# Mutations in a minibinder against a Blastococcus acyl-CoA thioester hydrolase

The target is a YbgC/YbaW family acyl-CoA thioester hydrolase from Blastococcus aggregatus, and the binder is a 70-residue miniprotein.

Target: MTEEGPRAVTLAITSRRLSMGDVDQVIAFYGRYFSWMDDGFSELLRVLGHPVSGILQDGYGLPVVETGCRYLRAVGLDESLRIETAVVATRRTSLDIGHVMWADDDQVAVAQTTHVWVRRTPELSPEPVPQWIRAAVTIPEGYQPPPSR

Starting binder: MDNWDLYFAPEKGDNTIKIDAYLYDEENKKIYKVELEFDKKEGWLYIRLDPGTDRRLLLFLLRFLKKFFK

Folding the sequences together gives this model.
């Protein structure tokens, strides 16, 4: 029996314990953060009931057009990150995914990625963001948009 | 790896770098623009890219740009 509570889950939580492959010089951390953001976005779509594989099978896509990250504190080997991911804004054909990253009680990063909702064939064509995305807008605690332009 | 040509024009300041990069995909005859701005002092990275840019190209660009931030 599925239980439908007063409201759907609109925040995804993912975790990563840093390993030798995650720790590198400062520049390498930037690339790793993008992968962690990508994992959080995929999990968010899943908990919203619309895993990315289904979206692609239906002929749609969510290409990234912009991303930014503010790095508040370095993280190292043996630390565990908790990454909170949510839809933080929508426009007619685009949406912003926000991420807040924690190591224990420390906020270590905040990030945003902008996606366009597109129909993929015959060519990428922006379409209105579906209602299930619009209805999912949530501002996680500690989220502030990183600089954009 | 596919035949990609990378063209870029970096603008460097004391703690910042801006890069406009153009990735040419010869197989599909498409150009993908990537704009990157990094501020070392304030600790942020910003990237804008054309829709449909291959994720592998983004990862390649991030690794390539690592050499500029040593």
């Amino acid at each position: 029996m599925t239980e439908e509570g007063p409201r759907a889950v609109t925040l995804a939580i993912t975790s990563r314990r840093l390993s030798m492959g995650d720790v590198d010089q400062v520049i390498a951390f930037y690339g790793r953060y993008f992968s962690w953001m990508d994992d959080g976005f995929s999990e968010l779509l899943r908990v919203l009931g619309h895993p990315v594989s289904g979206i692609l099978q239906d002929g749609y896509g969510l290409p990234v057009v912009e991303t930014g990250c503010r790095y508040l504190r370095a993280v190292g080997l043996d630390e565990s990150l908790r990454i909170e991911t949510a839809v933080v804004a929508t426009r007619r054909t685009s949406l912003d995914i926000g991420h807040v990253m924690w190591a224990d009680d420390d906020q270590v990063a905040v990030a945003q990625t902008t996606h366009v909702w597109v129909r993929r064939t015959p060519e990428l064509s922006p379409e209105p963001v579906p209602q299930w995305i619009r209805a999912a807008v949530t501002i996680p605690e500690g989220y502030q948009p990183p600089p954009s332009r | 790896m596919d035949n990609w040509d990378l063209y870029f024009a970096p603008e460097k300041g004391d703690n910042t770098i801006k890069i406009d990069a153009y990735l040419y995909d010869e197989e599909n005859k498409k150009i993908y623009k990537v704009e990157l701005e990094f501020d070392k002092k304030e600790g942020w990275l910003y990237i804008r890219l054309d829709p449909g840019t291959d994720r592998r190209l983004l990862l390649f660009l991030l690794r390539f740009l690592k050499k500029f931030f040593k």

The site centres on the target strand from Val65 to Tyr71, which pairs with the binder's fourth strand. Around it lie a target helix bearing Tyr30, Phe34 and Asp38, loops carrying Asp24 and Pro63, and the tail ending in Arg149. Every structure and binding outcome described here is computed, not measured. Each variant is built on and compared with the best design so far, called the template.

1. Following Leu45Phe/Ile47His, the complex shows severely impaired predicted binding. In the template, these binder residues make backbone hydrogen bonds to target Cys69 and Thr67 and pack against Tyr71 and Thr67. The variant has no reliable docked position. Rings may fit poorly along the paired strands, though either mutation could be responsible.

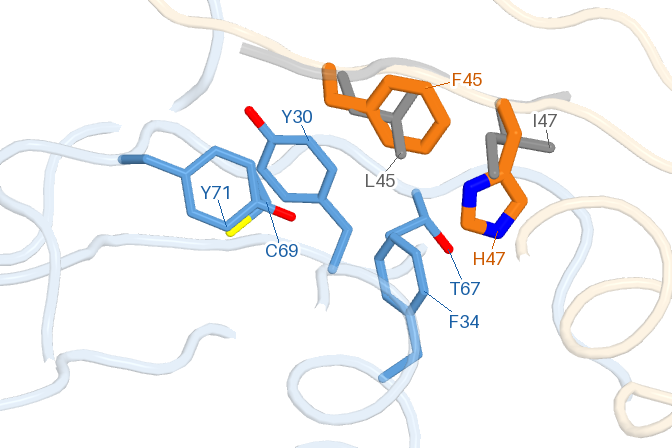
Leu45Phe/Ile47His near target Tyr30, Phe34, Thr67, Cys69 and Tyr71, with old side chains gray, new ones orange and target residues blue. These views use one predicted model apiece and draw its polar contacts as dashes; the discussion ignores those that don't recur across predictions.

2. The Pro51Ser variant is dropped, as it is predicted to bind worse. The binder's loop proline rests on target Pro63 and Val65, whereas serine only grazes them and Leu124. A small polar side chain probably covers this nonpolar patch poorly.

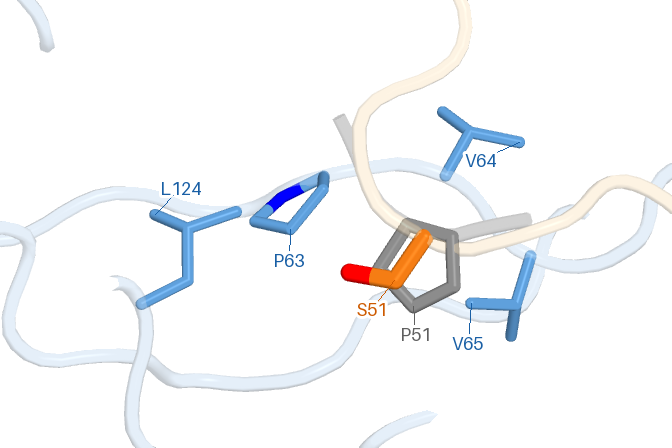
Pro51Ser with target Pro63, Val64, Val65 and Leu124.

3. For Glu42Phe/Leu49Ile, the predicted effect on binding is strongly unfavorable. Binder Glu42 and Leu49 hydrogen-bond to target Arg70 and Val65, at opposite ends of the strand pairing. With both replaced, no convincing complex emerges, so the contacts cannot tell us which matters.

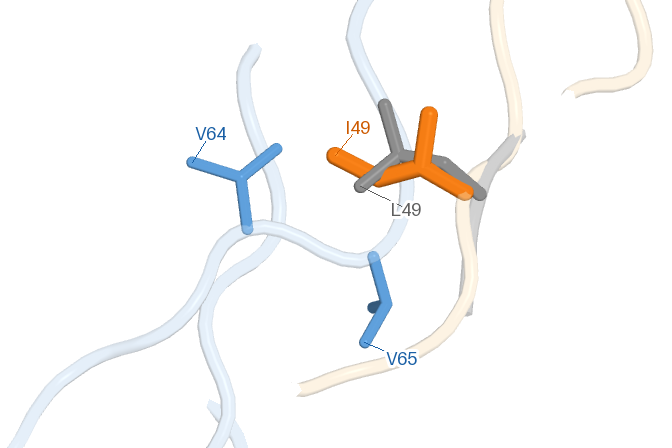
Leu49Ile beside target Val64 and Val65.

4. With Arg48Tyr, predicted affinity decreases relative to the template. The arginine hardly reaches the target, while the tyrosine packs on target Glu66 and Arg149. However, binder Tyr46 loses its hydrogen bond to Glu66 and its packing on Glu66 and Ser148, suggesting that the new ring competes with its neighbor.

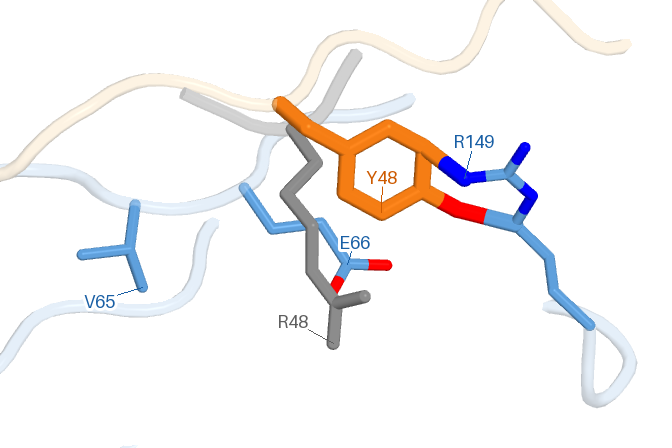
Arg48Tyr with target Val65, Glu66 and Arg149.

5. Following Phe38Tyr/Lys66Arg, modelled binding is impaired. Binder Arg66 keeps the lysine's salt bridge to target Asp24 and adds packing on Asp24 and Phe29. But Tyr38 gives up the phenylalanine's contact with target Tyr30, and binder Tyr46 again loses target Glu66. Those losses may outweigh the gains, although the two mutations are not separated.

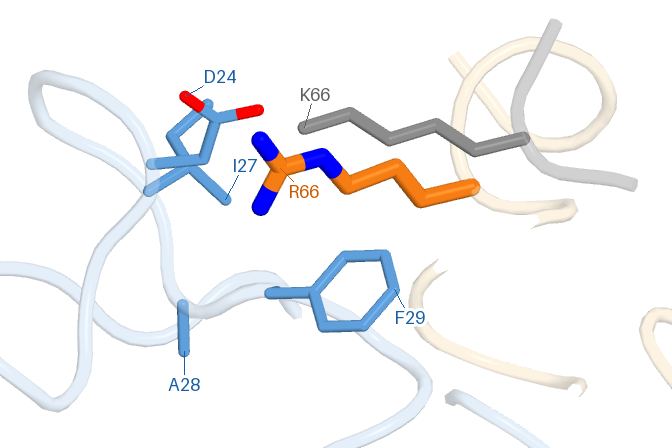
Lys66Arg near target Asp24, Ile27, Ala28 and Phe29.

6. The Phe38Leu/Ile47Tyr variant is rejected, with far worse predicted binding. The original residues pack on target Tyr30 and Thr67, and their replacements leave no dependable binding mode. This is the second ring at binder position 47 to accompany such a collapse, each time alongside another mutation.

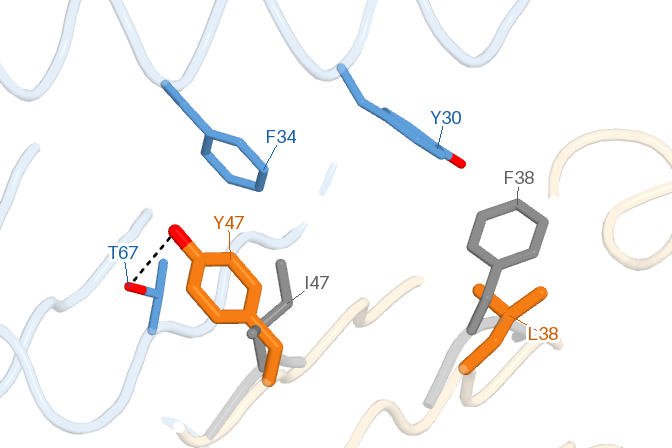
Ile47Tyr/Phe38Leu with target Tyr30, Phe34 and Thr67.

7. The computed effect of Pro51Leu/Lys66Arg is strongly favorable, and this variant becomes the template. Binder Leu51 keeps the proline's contacts with target Pro63 and Val65 and extends to Val116, Leu124 and Pro126. Arg66 preserves the salt bridge to target Asp24 and also packs against it. Fuller burial of the nonpolar patch is a plausible explanation, but the gain belongs to the pair.

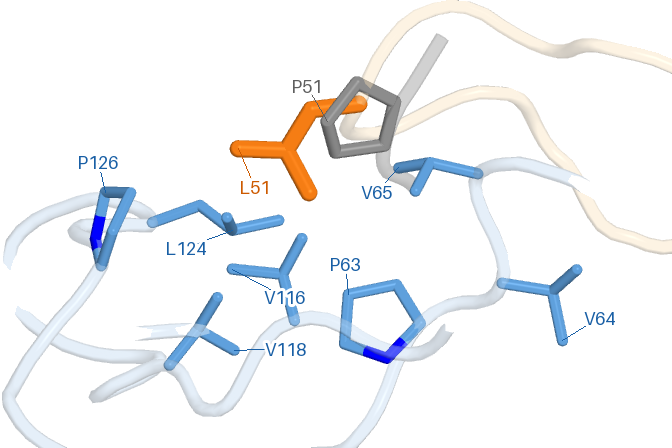
Pro51Leu among target Pro63, Val64, Val65, Val116, Val118, Leu124 and Pro126.

8. After Asn15Asp/Ile47Val, predicted affinity is roughly maintained, and the template stands. Binder position 15 makes no lasting target contact with either residue. Val47 retains the backbone bond and packing with target Thr67 but loses Phe34, which binder Leu59 now touches, perhaps in compensation.

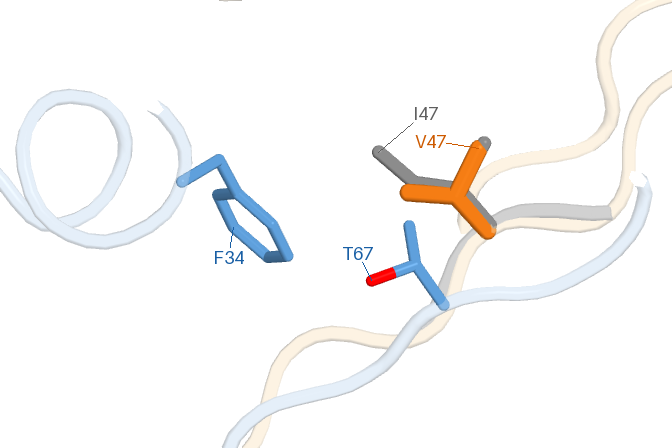
Ile47Val beside target Phe34 and Thr67.

9. Following Gly43Lys, the complex shows improved predicted binding, and the mutation is carried forward. Glycine offers only a backbone hydrogen bond to target Tyr71. Lysine keeps it, packs against the Tyr71 ring and hydrogen-bonds to target Tyr30, so its long stem and polar tip both seem useful. Elsewhere, binder Leu59 gains target Phe34, while Leu51 loses Leu124 and Pro126.

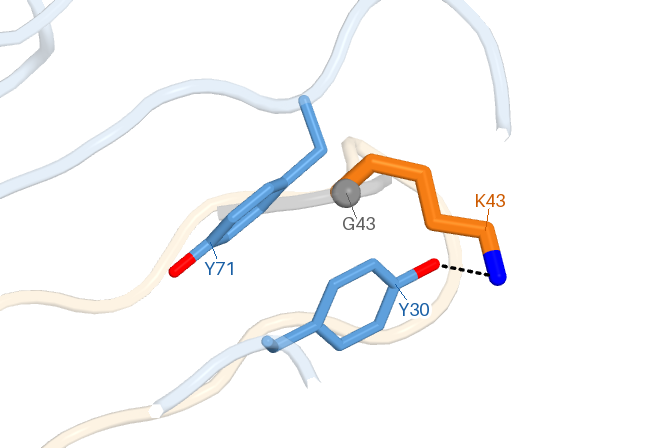
Gly43Lys with target Tyr30 and Tyr71.

10. The Arg48Lys variant brings no clear predicted gain or loss and is not kept. Arginine brushes target Val65, Glu66 and Arg149, and lysine brushes just the first two. Exchanging one flexible cation for another apparently matters little at so slight a contact.

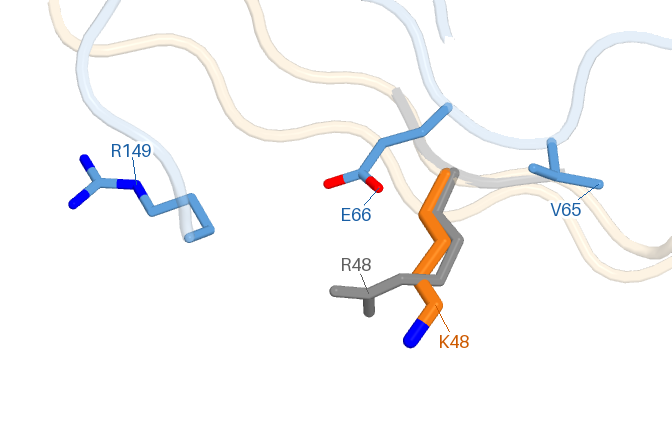
Arg48Lys near target Val65, Glu66 and Arg149.

11. For Leu51Gln, the modelled effect on binding is unfavorable. Glutamine still packs on target Pro63 and Val65 but loses Val116, and it brings an amide to a hydrocarbon surface. Together with the serine result, this argues for a nonpolar side chain at binder position 51.

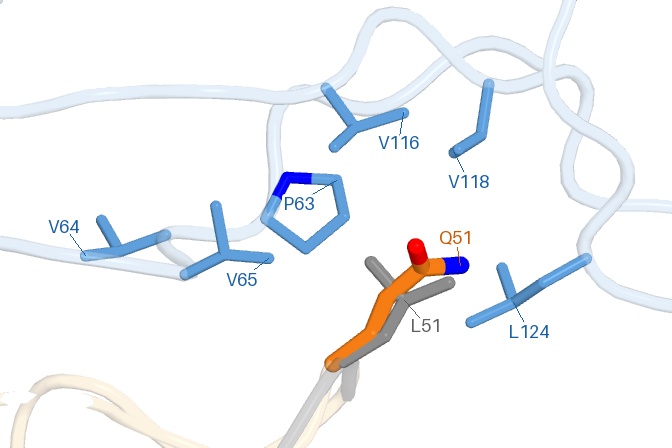
Leu51Gln among target Pro63, Val64, Val65, Val116, Val118 and Leu124.

12. With Ala9Thr/Arg48Lys, computed affinity decreases. Lys48 again only skims target Val65 and Glu66, and it was neutral alone, so suspicion falls on Thr9. Neither alanine nor threonine at that position in the binder's first strand steadily touches the target, and the contacts do not explain the loss.

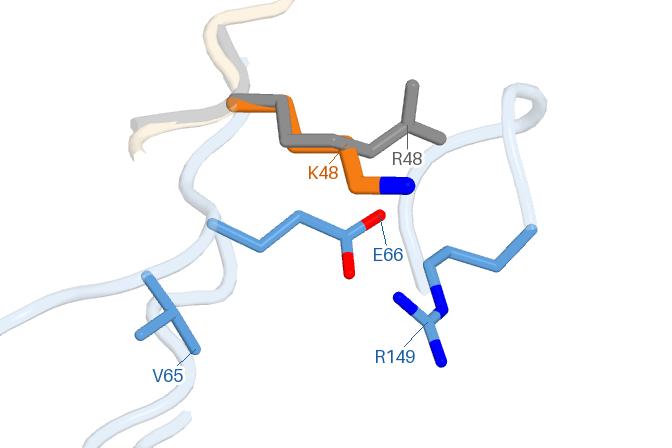
Arg48Lys with target Val65, Glu66 and Arg149.

13. Following Lys43Trp, predicted binding is impaired. Tryptophan keeps the backbone bond to target Tyr71 and packs on Tyr30, but gives up the lysine's hydrogen bond to Tyr30 and its packing on Tyr71. Binder Leu59 also loses target Phe34. Aromatic bulk seems a poor substitute for a slender chain that engages both tyrosines.

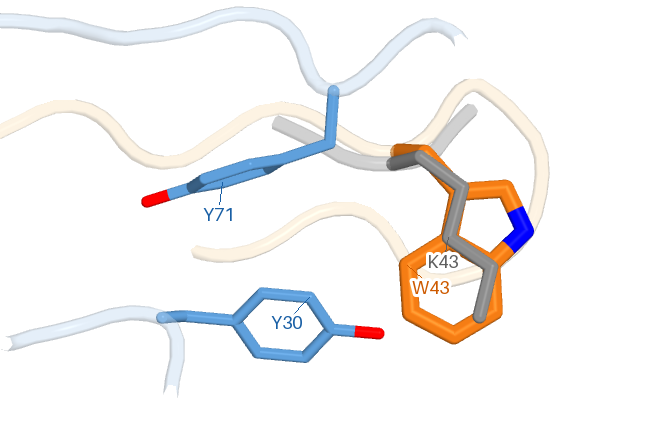
Lys43Trp with target Tyr30 and Tyr71.

14. The Phe38Leu variant is dropped for weaker predicted binding. Leucine still packs on target Tyr30, but binder Lys43 loses its hydrogen bond to that tyrosine and Leu59 loses target Phe34. New contacts from binder Arg66 to target Val23 and Asp24 do not make up for this. The phenyl ring may help hold the surrounding interface in place.

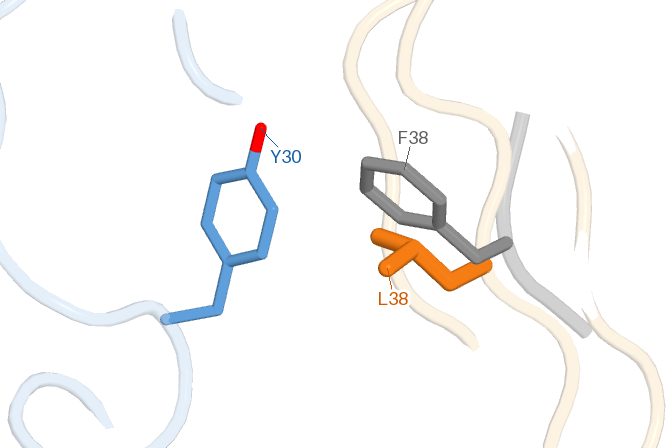
Phe38Leu beside target Tyr30.

15. The predicted effect of Phe38Leu/Arg66Leu is unfavorable. Leu38 stays on target Tyr30, with the same losses at binder Lys43 and Leu59. Leu66 trades the arginine's salt bridge to target Asp24 and packing on Phe29 for a contact with Gln25. Since Phe38Leu is already harmful alone, the cost of losing the salt bridge remains uncertain.

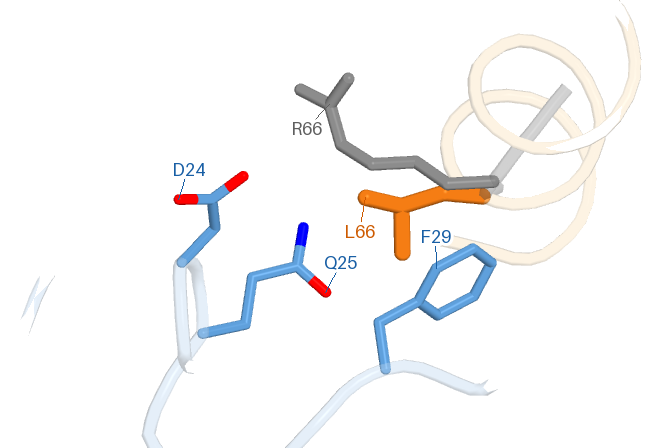
Arg66Leu near target Asp24, Gln25 and Phe29.

16. After Arg48Lys/Leu49Met, modelled affinity is about the same, so the template is retained. Lys48 remains peripheral. Methionine reproduces the leucine's packing on target Val64 and Val65 and its backbone bond to Val65, suggesting that either flexible hydrophobic side chain serves here.

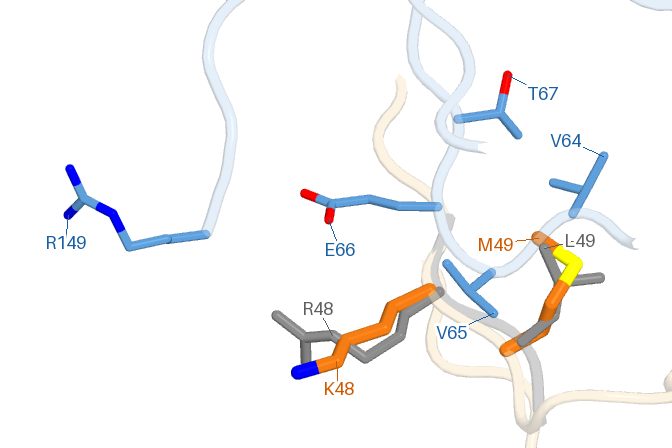
Leu49Met/Arg48Lys with target Val64, Val65, Glu66, Thr67 and Arg149.

17. Following Leu45Arg/Leu51Gln, predicted binding is greatly impaired, and the binder finds no well-defined placement. In the template, Leu45 packs on target Phe34 and Tyr71, and Leu51 on Pro63, Val65 and Val116. Leu51Gln alone was less damaging, so Arg45 probably adds to the loss by putting a charge into an aromatic niche.

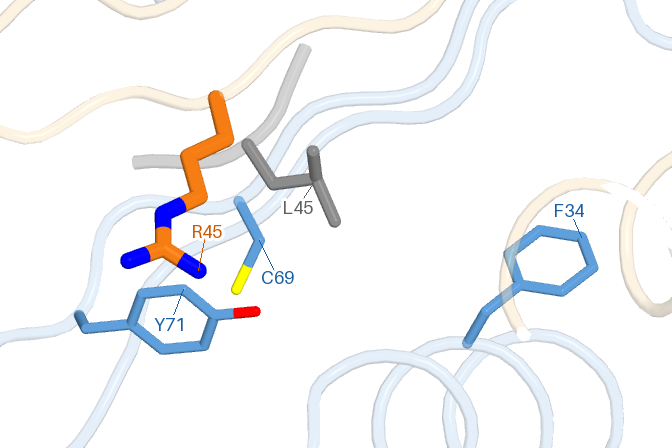
Leu45Arg near target Phe34, Cys69 and Tyr71.

18. The Phe38Met/Tyr46Glu variant is rejected, with much weaker predicted binding. Binder Tyr46 hydrogen-bonds to target Glu66 and packs on Glu66, Ser148 and Arg149. Glutamate forms a salt bridge and a hydrogen bond with Arg149, but brings its negative charge close to Glu66. Met38 still touches target Tyr30, though the hydrogen bond from binder Lys43 disappears. Both repulsion and loss of the phenyl ring could contribute.

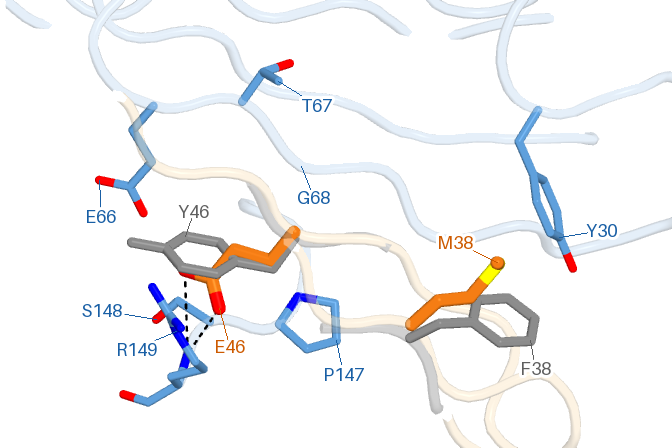
Tyr46Glu/Phe38Met with target Tyr30, Glu66, Thr67, Gly68, Pro147, Ser148 and Arg149.

The best design overall is variant 9, carrying Gly43Lys/Pro51Leu/Lys66Arg. It is predicted to bind far better than the starting binder, with a confidently modelled interface.

Final binder: MDNWDLYFAPEKGDNTIKIDAYLYDEENKKIYKVELEFDKKEKWLYIRLDLGTDRRLLLFLLRFLRKFFK

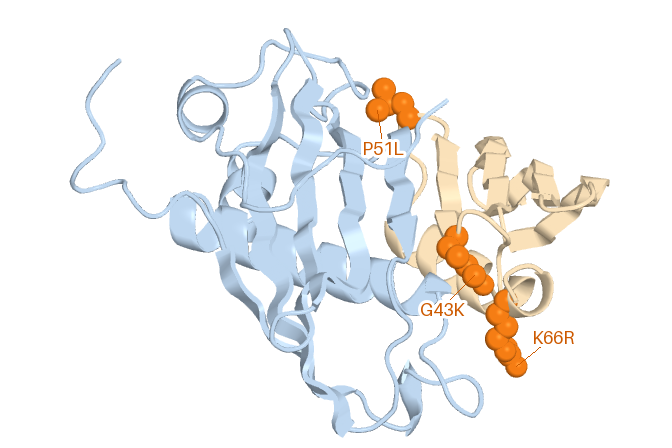
The final complex, with the target pale blue, the binder pale orange and side chains that differ from the start as orange spheres.

The predictions favor a binder that pairs its backbone with target Tyr71, Cys69, Thr67 and Val65 through positions 43, 45, 47 and 49. Along that strand, they favor lysine at 43 to engage target Tyr30 and Tyr71, and aliphatic side chains toward target Phe34 and Val64: leucine at 45, isoleucine or valine at 47, and leucine or methionine at 49. Binder Tyr46 supplies a hydrogen bond to target Glu66, with arginine or lysine tolerated at 48.

Flanking the strand, the models prefer phenylalanine at binder position 38 against target Tyr30, and leucine at 51 on target Pro63, Val65 and Val116. The binder helix contributes Leu59 and Leu62 against target Phe34, and Arg55 and Arg66 in salt bridges with target Asp38 and Asp24, though none of these was tested alone.

Single mutations argue against polar residues at binder position 51, tryptophan at 43, tyrosine at 48 and leucine at 38. On the weaker evidence of paired mutations, the predictions also disfavor rings at 45 or 47, a positive charge at 45 and an acid at 46.